How do you grip a protein surface lined with arginine and lysine? Their side chains are long, flexible and positively charged, and a partner that takes them out of water has to offer something in return. On our target, a DUF4276 family protein from unclassified Desulfobacteraceae, they share the site with nonpolar side chains and exposed backbone.

Here is the target, possibly one domain of the full protein: MVLHIFTEEASFKLMTDYIVPQLLPEGVNFRVYTHQGKQDLEKALESTVPRISRMPGSRILITRDKDTADCRHLKNKLLKLIEEKCQCPYLVRIICHELECWYLGDLQAIKAAYPRFAPDKHINSSVFRNVDNIQNAPEKILNIVPELNKREYLPKLEFSRKVAAHLSVKRNTSTSFRHFVSAVKRLTAIA

And here is our starting binder, a nanobody: QVQLVESGGGLAQAGGSLRLSCAASGRTYLIEVMAWFRQPPGKEREFVAAGEWDSGKTYYADSVKGRFTISRDNAKNTVYLQMNSLKPEDTAVYYCAAILTGPSTDPKEYNYWGQGTQVTVSS

A model of the two together, with the target as the first chain:
Amino acid sequence: MVLHIFTEEASFKLMTDYIVPQLLPEGVNFRVYTHQGKQDLEKALESTVPRISRMPGSRILITRDKDTADCRHLKNKLLKLIEEKCQCPYLVRIICHELECWYLGDLQAIKAAYPRFAPDKHINSSVFRNVDNIQNAPEKILNIVPELNKREYLPKLEFSRKVAAHLSVKRNTSTSFRHFVSAVKRLTAIA
Amino acid sequence: QVQLVESGGGLAQAGGSLRLSCAASGRTYLIEVMAWFRQPPGKEREFVAAGEWDSGKTYYADSVKGRFTISRDNAKNTVYLQMNSLKPEDTAVYYCAAILTGPSTDPKEYNYWGQGTQVTVSS
């Protein structure tokens, strides 16, 4: 069995390369496919996905950032693009609102990579009751992580490289992260 | 892609119980939520109960909370509605529905529907 994960960008691959091995049954392999944005991903859904879906033991997980779109409509659109073309089990997951919300779901992983960060000052605030609702999560990270607060923009690849290795499936409070975890488990449980 | 078949409807007396079943077939791995709706005589279709496939989180309309229980048998791809303490107001056609996106009480959001099963509660 091979789990094929399709995503928009390389920063997602950095995170999933650490998380996905923690979720897979023994003997199940995975591969992450990165793309040059939404249109490039959609082209892969029409060509690469159908081809891979005919290979025995394939499972397909399509991921995409919510951005400003409605999650329900976006998920329906992607499902319709592949429903008659994909011959193996598949799922679609929308990342709400963006990948950085998943990192904010595990403040201890951020602390491990950025020692001056103080999770205790933030964990009980109203903002962290639902991290998936944080608008502009990269800006939030800049504002709360002392090692980064002088930067104009979050260095997303550098941040992902430092934090991803410390991520824990059990600690993460993001609902959209938990839906991603459940999709990996559901697809790999199908005989 | 997904087919739904209800069973278990019928006649009950007030205070009685019925158990509805909904069997799913086809690409059942796509289902995110299974729900029950009902259409009372001369009224619009209304939400009754829903269960999320993975989390097991359940949702109930206020009118049935504490009396009805939604449950699932994953091995049979079947969802149940246990209806206790039935009232004449529970008389309706009951529909099973499946949604591929996420939980909703709006019938327009549901992708797949069963044929419906009649439940009649006499006083």
């Amino acid at each position: 069995m091979v789990l094929h994960i399709f995503t928009e960008e390389a920063s997602f691959k950095l995170m999933t390369d650490y998380i996905v091995p923690q979720l897979l049954p023994e003997g199940v392999n995975f591969r992450v496919y990165t793309h040059q944005g939404k249109q490039d991903l959609e082209k892969a859904l029409e060509s690469t996905v159908p081809r891979i879906s005919r290979m025995p033991g394939s499972r397909i997980l399509i991921t995409r950032d919510k951005d400003t779109a409605d999650c329900r409509h976006l998920k329906n659109k992607l499902l319709k693009l592949i429903e008659e073309k994909c011959q193996c089990p598949y799922l679609v997951r929308i990342i709400c609102h963006e990948l950085e919300c998943w990192y904010l779901g595990d403040l201890q992983a951020i602390k491990a990579a950025y020692p001056r960060f103080a999770p205790d000052k933030h964990i009980n605030s109203s903002v962290f009751r639902n991290v998936d609702n944080i608008q502009n999560a990269p800006e939030k990270i800049l504002n709360i992580v002392p090692e980064l607060n002088k930067r104009e923009y979050l260095p997303k690849l550098e941040f992902s490289r430092k934090v991803a290795a410390h991520l824990s499936v059990k600690r993460n409070t993001s609902t959209s992260f938990r839906h991603f975890v459940s999709a990996v488990k559901r697809l790999t449980a199908i005989a | 892609q997904v087919q739904l078949v209800e069973s278990g409807g019928g006649l009950a007396q007030a205070g009685g119980s019925l158990r509805l079943s909904c069997a799913a077939s086809g690409r059942t791995y796509l289902i995110e939520v299974m729900a029950w709706f009902r259409q009372p005589p001369g009224k619009e279709r209304e939400f009754v109960a829903a269960g999320e496939w993975d989390s097991g989180k359940t949702y109930y309309a206020d009118s049935v909370k504490g009396r009805f229980t939604i449950s699932r048998d994953n091995a049979k791809n079947t969802v149940y509605l246990q209806m206790n303490s039935l009232k004449p107001e529970d008389t309706a056609v009951y529909y099973c529905a499946a949604i591929l996106t996420g939980p909703s009480t709006d019938p327009k959001e549901y992708n797949y529907w069963g044929q419906g099963t009649q439940v009649t509660v006499s006083s």

Numbering is sequential along each chain, without an antibody scheme. Every structure and outcome you will see comes from computation, with nothing measured by experiment.

At the start, the binder's CDR1 reaches the target's strand around Tyr90, its neighbouring loops and several basic residues. CDR2 sits by the target's helix carrying Ser182 and Arg186, and CDR3 by the helix carrying Arg72 and Lys75. We make each mutant from the best design so far, which I'll call the incumbent.

## Mutant 1: Position 32

Against the target, the Glu32→Tyr mutant is predicted to perform far worse than the incumbent. The binder's Glu32, in CDR1, forms salt bridges with the target's Lys75, Arg93 and Arg186. With tyrosine there, no reliable pose emerges. We can infer that a neutral ring is a poor substitute for a carboxylate among these positive charges.

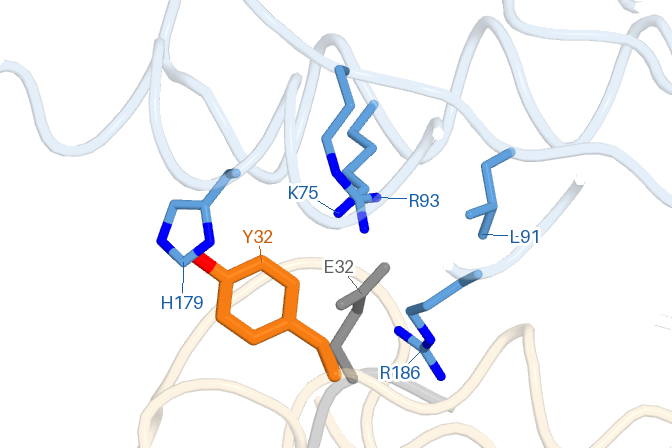
Glu32→Tyr near Lys75, Arg93 and Arg186, with the old side chain gray, the new one orange and the target's residues blue. Throughout, dashed lines are the polar contacts of just the one model drawn; the text counts only contacts that most of the models share.

## Mutant 2: Position 102

As a variant of the incumbent, Gly102→Pro is expected to be a much weaker binder. Gly102, in CDR3, hydrogen-bonds through its backbone to the target's Arg72, and the mutant cannot be placed with confidence. Proline has no amide hydrogen and restricts the backbone, either of which might upset this loop.

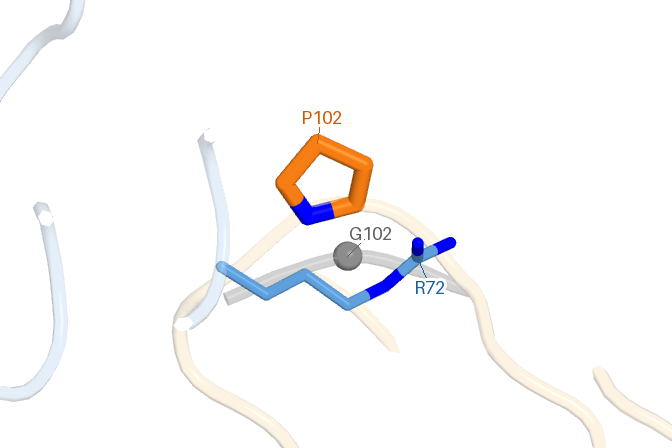
Gly102→Pro beside the target's Arg72.

## Mutant 3: Position 32

With Glu32→Trp, the binder likely ranks below the incumbent. The indole rests against the target's Arg93 and His179, but the salt bridges are gone, as is the backbone hydrogen bond from the binder's Leu100 to the target's Lys75. Packing apparently cannot repay the lost charge. The contacts don't tell us why tryptophan costs less than tyrosine.

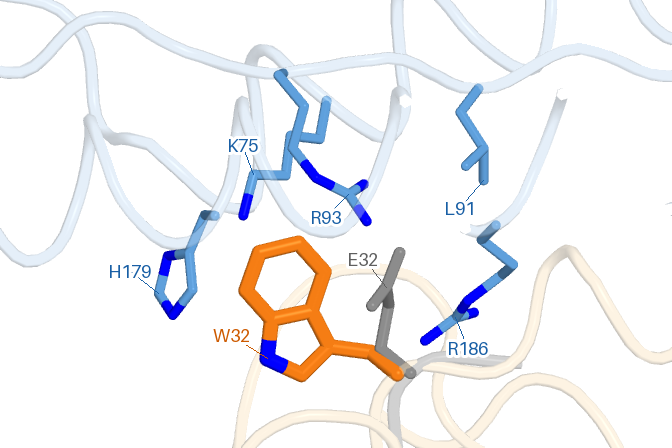
Glu32→Trp among the target's Lys75, Arg93, His179 and Arg186.

## Mutant 4: Positions 29 and 53

Together, Tyr29→Trp and Trp53→Arg increase the binder's predicted affinity. In CDR1, Trp29 keeps tyrosine's packing on the target's Pro89 and Ile190 and its backbone hydrogen bond to Arg186. It also exchanges packing on the target's Tyr90 for a hydrogen bond to that residue's backbone, a natural job for an indole NH.

In CDR2, Trp53 only grazed the target's Arg186, whereas Arg53 lies against it despite their like charges. Meanwhile, the binder's Ile31 loses its backbone bond to Arg186. We cannot say which edit deserves the credit, and both go forward in the new incumbent.

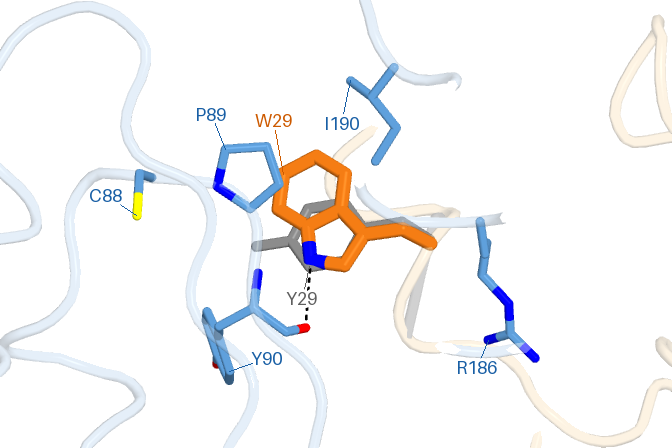
Tyr29→Trp with the target's Pro89, Tyr90, Arg186 and Ile190.

## Mutant 5: Position 101

Following Thr101→Asp, the target is expected to be bound less well than by the incumbent. Thr101, in CDR3, packs against the target's Arg72 and Lys75 and hydrogen-bonds to Arg72. Aspartate keeps the packing but loses that bond and forms no salt bridge, while the binder's Pro103 loses its backbone bond to Arg72. An acid near positive charges seems to need the right geometry too.

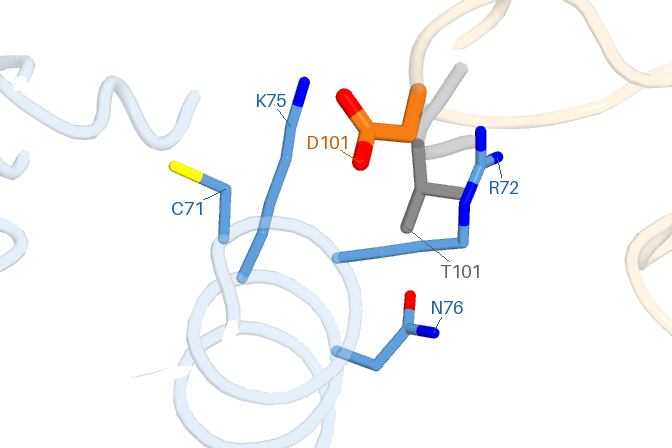
Thr101→Asp next to the target's Arg72 and Lys75.

## Mutant 6: Position 30

The modelled consequence of Leu30→Pro is greatly weakened binding. Leu30, in CDR1, normally leans on the target's Tyr90, and the proline mutant has no dependable pose. Proline shortens the nonpolar reach and may also bend a loop that carries Trp29 and Glu32.

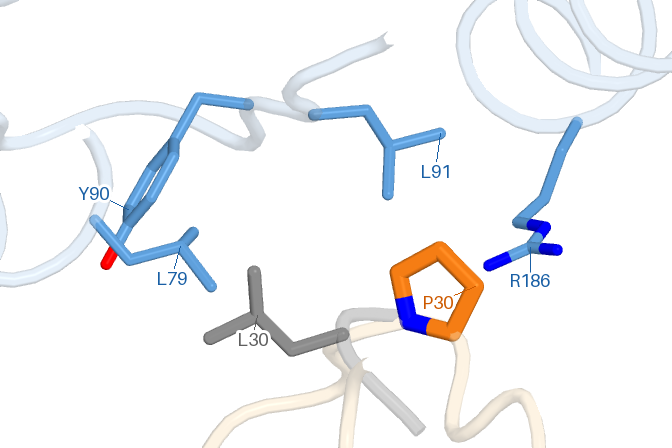
Leu30→Pro, with the mutant laid onto the earlier design's pose, near the target's Leu79 and Tyr90.

## Mutant 7: Position 102

Against the target, the Gly102→Tyr mutant is predicted to outperform the incumbent. Glycine offered only its backbone hydrogen bond to the target's Arg72. Tyrosine keeps that bond and adds packing against Cys71, Arg72 and Lys75. Arginine and lysine have hydrocarbon stems, and covering them with a ring plausibly explains the gain. Tyr102 joins Trp29 and Arg53 in the new incumbent.

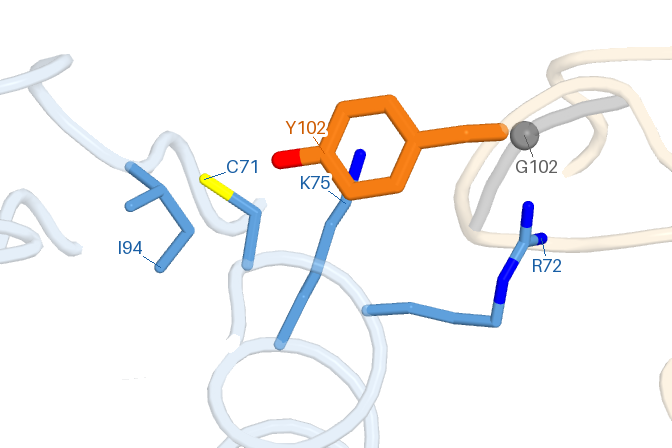
Gly102→Tyr beside the target's Cys71, Arg72 and Lys75.

## Mutant 8: Positions 101 and 102

The variant combining Thr101→Tyr and Tyr102→Lys is expected to be a far weaker binder than the incumbent. Tyr101 packs on the target's Cys71 and Arg72, giving up threonine's hydrogen bond and its contact with Lys75. Lys102 finds no lasting partner, perhaps repelled by the basic helix.

Elsewhere in CDR3, Leu100 slips off the target's Leu79, and Pro103 loses its backbone bond to Arg72, although Glu109 gains one. The loop seems to shift, and either edit could be responsible.

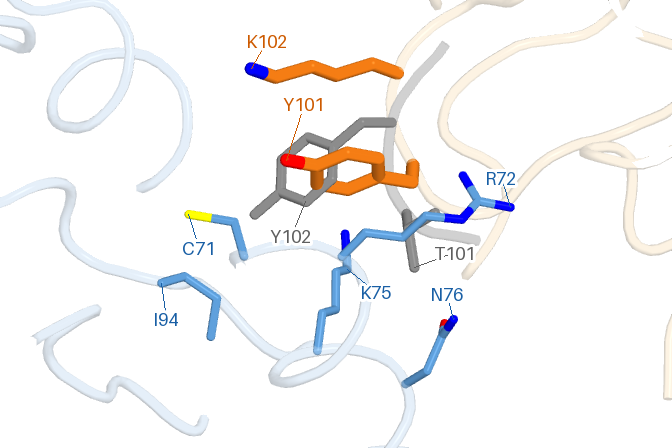
Thr101→Tyr and Tyr102→Lys by the target's Cys71, Arg72 and Lys75.

## Mutant 9: Positions 54 and 101

With Asp54→Val and Thr101→Asp, the binder likely ranks far below the incumbent. In the incumbent, Asp54 of CDR2 packs against and hydrogen-bonds to the target's Ser182, and forms a salt bridge with Arg186. Valine can supply neither polar interaction, and no convincing pose is found. Since Thr101→Asp was already unfavorable in an earlier background, we cannot blame valine alone.

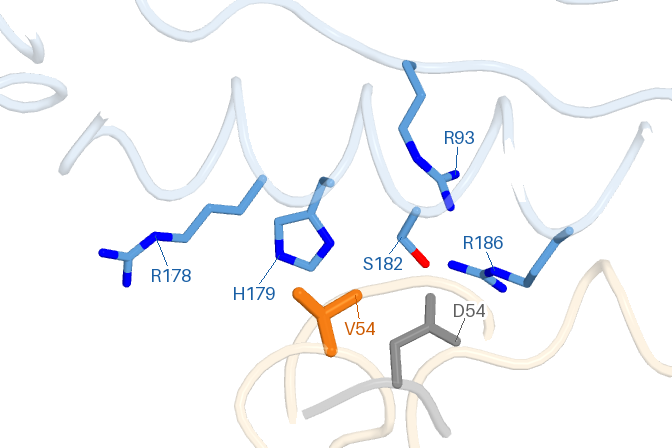
Asp54→Val near the target's Ser182 and Arg186.

## Mutant 10: Positions 101 and 102

Within the binder, Thr101→Tyr plus Tyr102→Phe sharply decreases the computed affinity. Tyr101 retains only packing on the target's Arg72. Phe102 touches Cys71 but loses the packing on Arg72 and Lys75 and the backbone bond to Arg72. You might suspect the missing hydroxyl, but Thr101→Tyr also appeared in mutant 8, and its bulk may be displacing the loop. Neither cause is isolated.

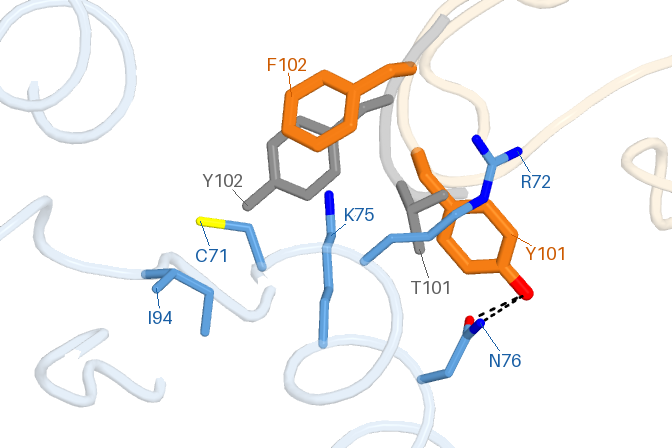
Thr101→Tyr and Tyr102→Phe by the target's Cys71, Arg72 and Lys75.

## Mutant 11: Positions 32 and 102

Following Glu32→Gln and Tyr102→Asp, we expect the target to be bound far less well than by the incumbent. Glutamine has glutamate's size without its charge, and manages only a hydrogen bond to the target's Arg186. Asp102 keeps the backbone bond to Arg72 but none of the ring's packing. The binder's Asp54 picks up a salt bridge with the target's Arg93, apparently too little to offset these losses.

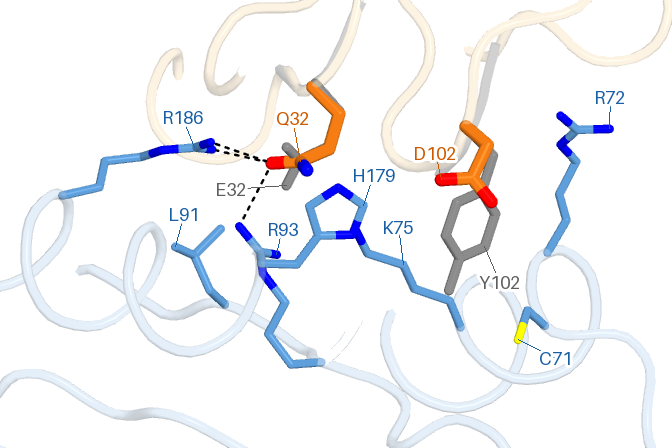
Glu32→Gln and Tyr102→Asp with the target's Arg72, Lys75, Arg93 and Arg186.

## Mutant 12: Positions 29 and 53

The predicted consequence of Trp29→Leu with Arg53→Tyr is much weaker binding. Leu29 packs on the target's Tyr90, but loses Pro89, Ile190 and the hydrogen bonds to Tyr90 and Arg186. Tyr53 still lies against Arg186, now without a like charge. The binder also regains the Ile31 backbone bond to Arg186 and the Asp54 salt bridge to Arg93. The losses thus point toward position 29, though the paired edits leave that unproven.

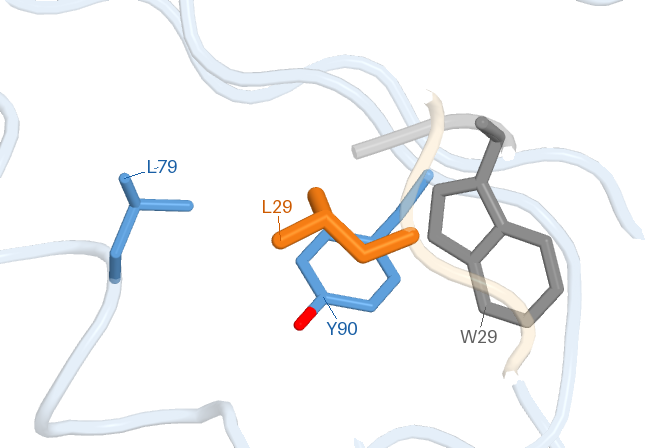
Trp29→Leu, with the old binder laid onto the new pose, near the target's Leu79 and Tyr90.

## Mutant 13: Positions 54 and 104

Against the target, the mutant with Asp54→Ser and Ser104→Asp is modelled as performing far worse than the incumbent. Ser54 leaves the target's Ser182, touches His179 and reduces the Arg186 salt bridge to a hydrogen bond. In CDR3, Ser104 hardly reached the target's Arg72, while Asp104 packs against it and forms a salt bridge.

However, the binder's Leu100 loses hold of Lys75 and Leu79, and its Arg27 loses a hydrogen bond to Tyr90. A new ion pair evidently need not improve the whole interface.

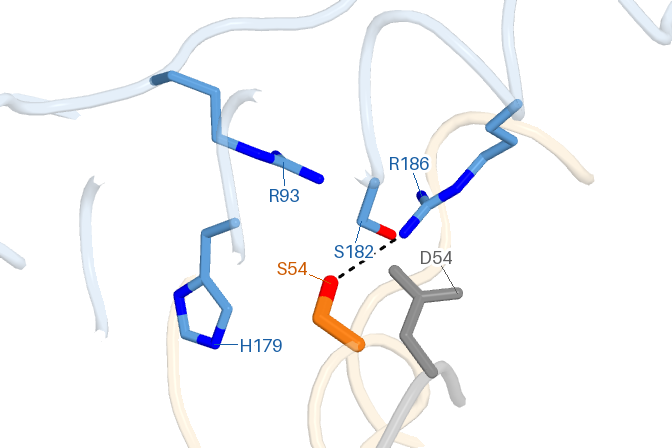
Asp54→Ser near the target's His179, Ser182 and Arg186.

## Mutant 14: Positions 54 and 100

As a variant of the incumbent, Asp54→Asn with Leu100→Phe is a weaker predicted binder. Asn54 hydrogen-bonds to the target's Ser182 and Arg186 and packs on His179, but cannot form a salt bridge. Leu100 had a backbone bond to the target's Lys75 and packed on Leu79; the larger Phe100 merely brushes them. The binder's Arg27 also loses its bond to Tyr90, and Thr101 its packing on Arg72. Lost charge and poorer fit may both contribute.

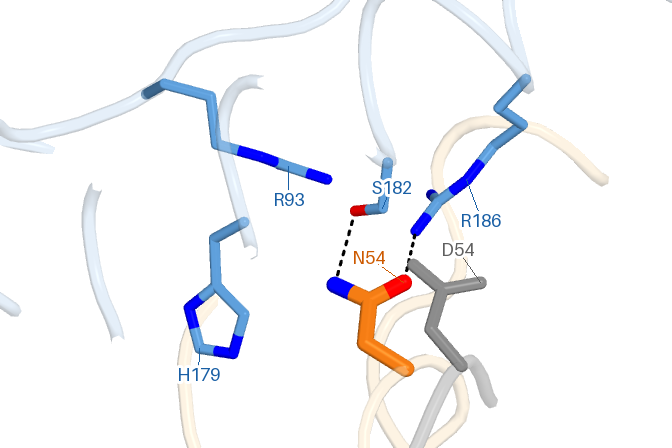
Asp54→Asn near the target's His179, Ser182 and Arg186.

## Mutant 15: Position 54

With Asp54→Leu, the binder likely ranks below the incumbent. Leucine packs against the target's His179 and Ser182, but the hydrogen bond to Ser182 and the salt bridge to Arg186 disappear. Because this edit stands alone, it is our clearest suggestion that aspartate's polar interactions are worth more here than nonpolar contact.

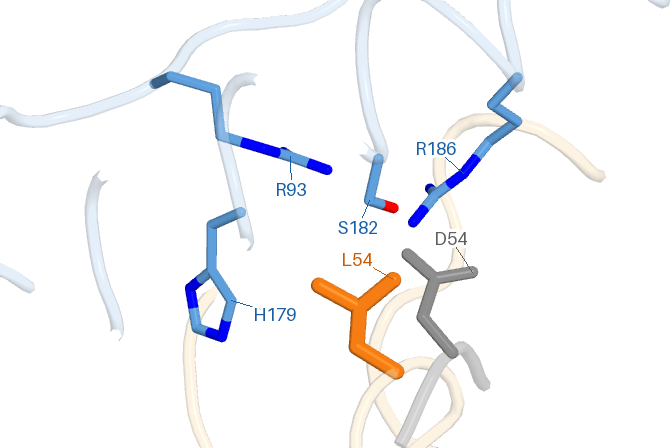
Asp54→Leu near the target's His179, Ser182 and Arg186.

## Mutant 16: Positions 30 and 109

Within the binder, Leu30→Glu together with Glu109→Asp decreases the predicted affinity. Glu30 hydrogen-bonds to the target's Tyr90 where leucine packed against it. In CDR3, Asp109 keeps the packing on Arg72 and adds a salt bridge that Glu109 lacks in the incumbent. The binder's Arg27 loses its bond to the backbone of the target's Cys86. Perhaps the CDR1 losses outweigh the new polar contacts, but we cannot separate the edits.

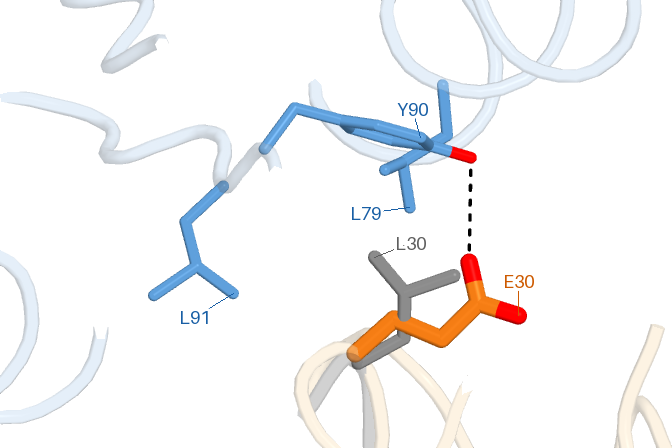
Leu30→Glu near the target's Leu79, Tyr90 and Leu91.

## What this target wants

Our best design is mutant 7, carrying Tyr29→Trp, Trp53→Arg and Gly102→Tyr. It is predicted to bind far better than the starting nanobody, with a confidently modelled interface.

Its sequence is: QVQLVESGGGLAQAGGSLRLSCAASGRTWLIEVMAWFRQPPGKEREFVAAGERDSGKTYYADSVKGRFTISRDNAKNTVYLQMNSLKPEDTAVYYCAAILTYPSTDPKEYNYWGQGTQVTVSS

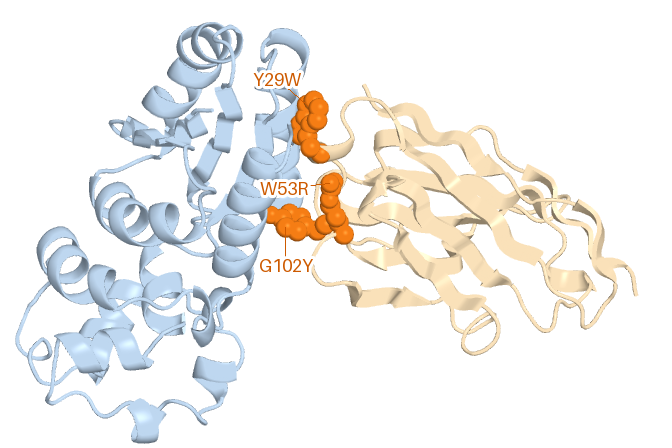
The final complex, with the target pale blue, the binder pale orange and the side chains that differ from the start as orange spheres.

The predictions favor well-placed carboxylates: the binder's Glu32 among the target's Lys75, Arg93 and Arg186, and its Asp54 beside Ser182 and Arg186. In CDR3, they favor Thr101, small and able to hydrogen-bond to Arg72, followed by Tyr102, whose ring covers the target's Cys71, Arg72 and Lys75.

In CDR1, they favor Trp29 against the target's Pro89 and Ile190, bonded to the Tyr90 backbone, although its benefit was only seen together with Arg53. The binder's Leu30 and Leu100 supply nonpolar contact with Tyr90 and Leu79, respectively. Its Arg27, never edited, bonds to the target's Tyr90 and the backbone of Glu83 and Cys86.

The predictions argue against proline at binder positions 30 and 102, against neutralizing Glu32 or Asp54, and against adding acids simply because the site is basic. They favor new packing that leaves the existing charge pairs and CDR3 backbone bonds largely in place.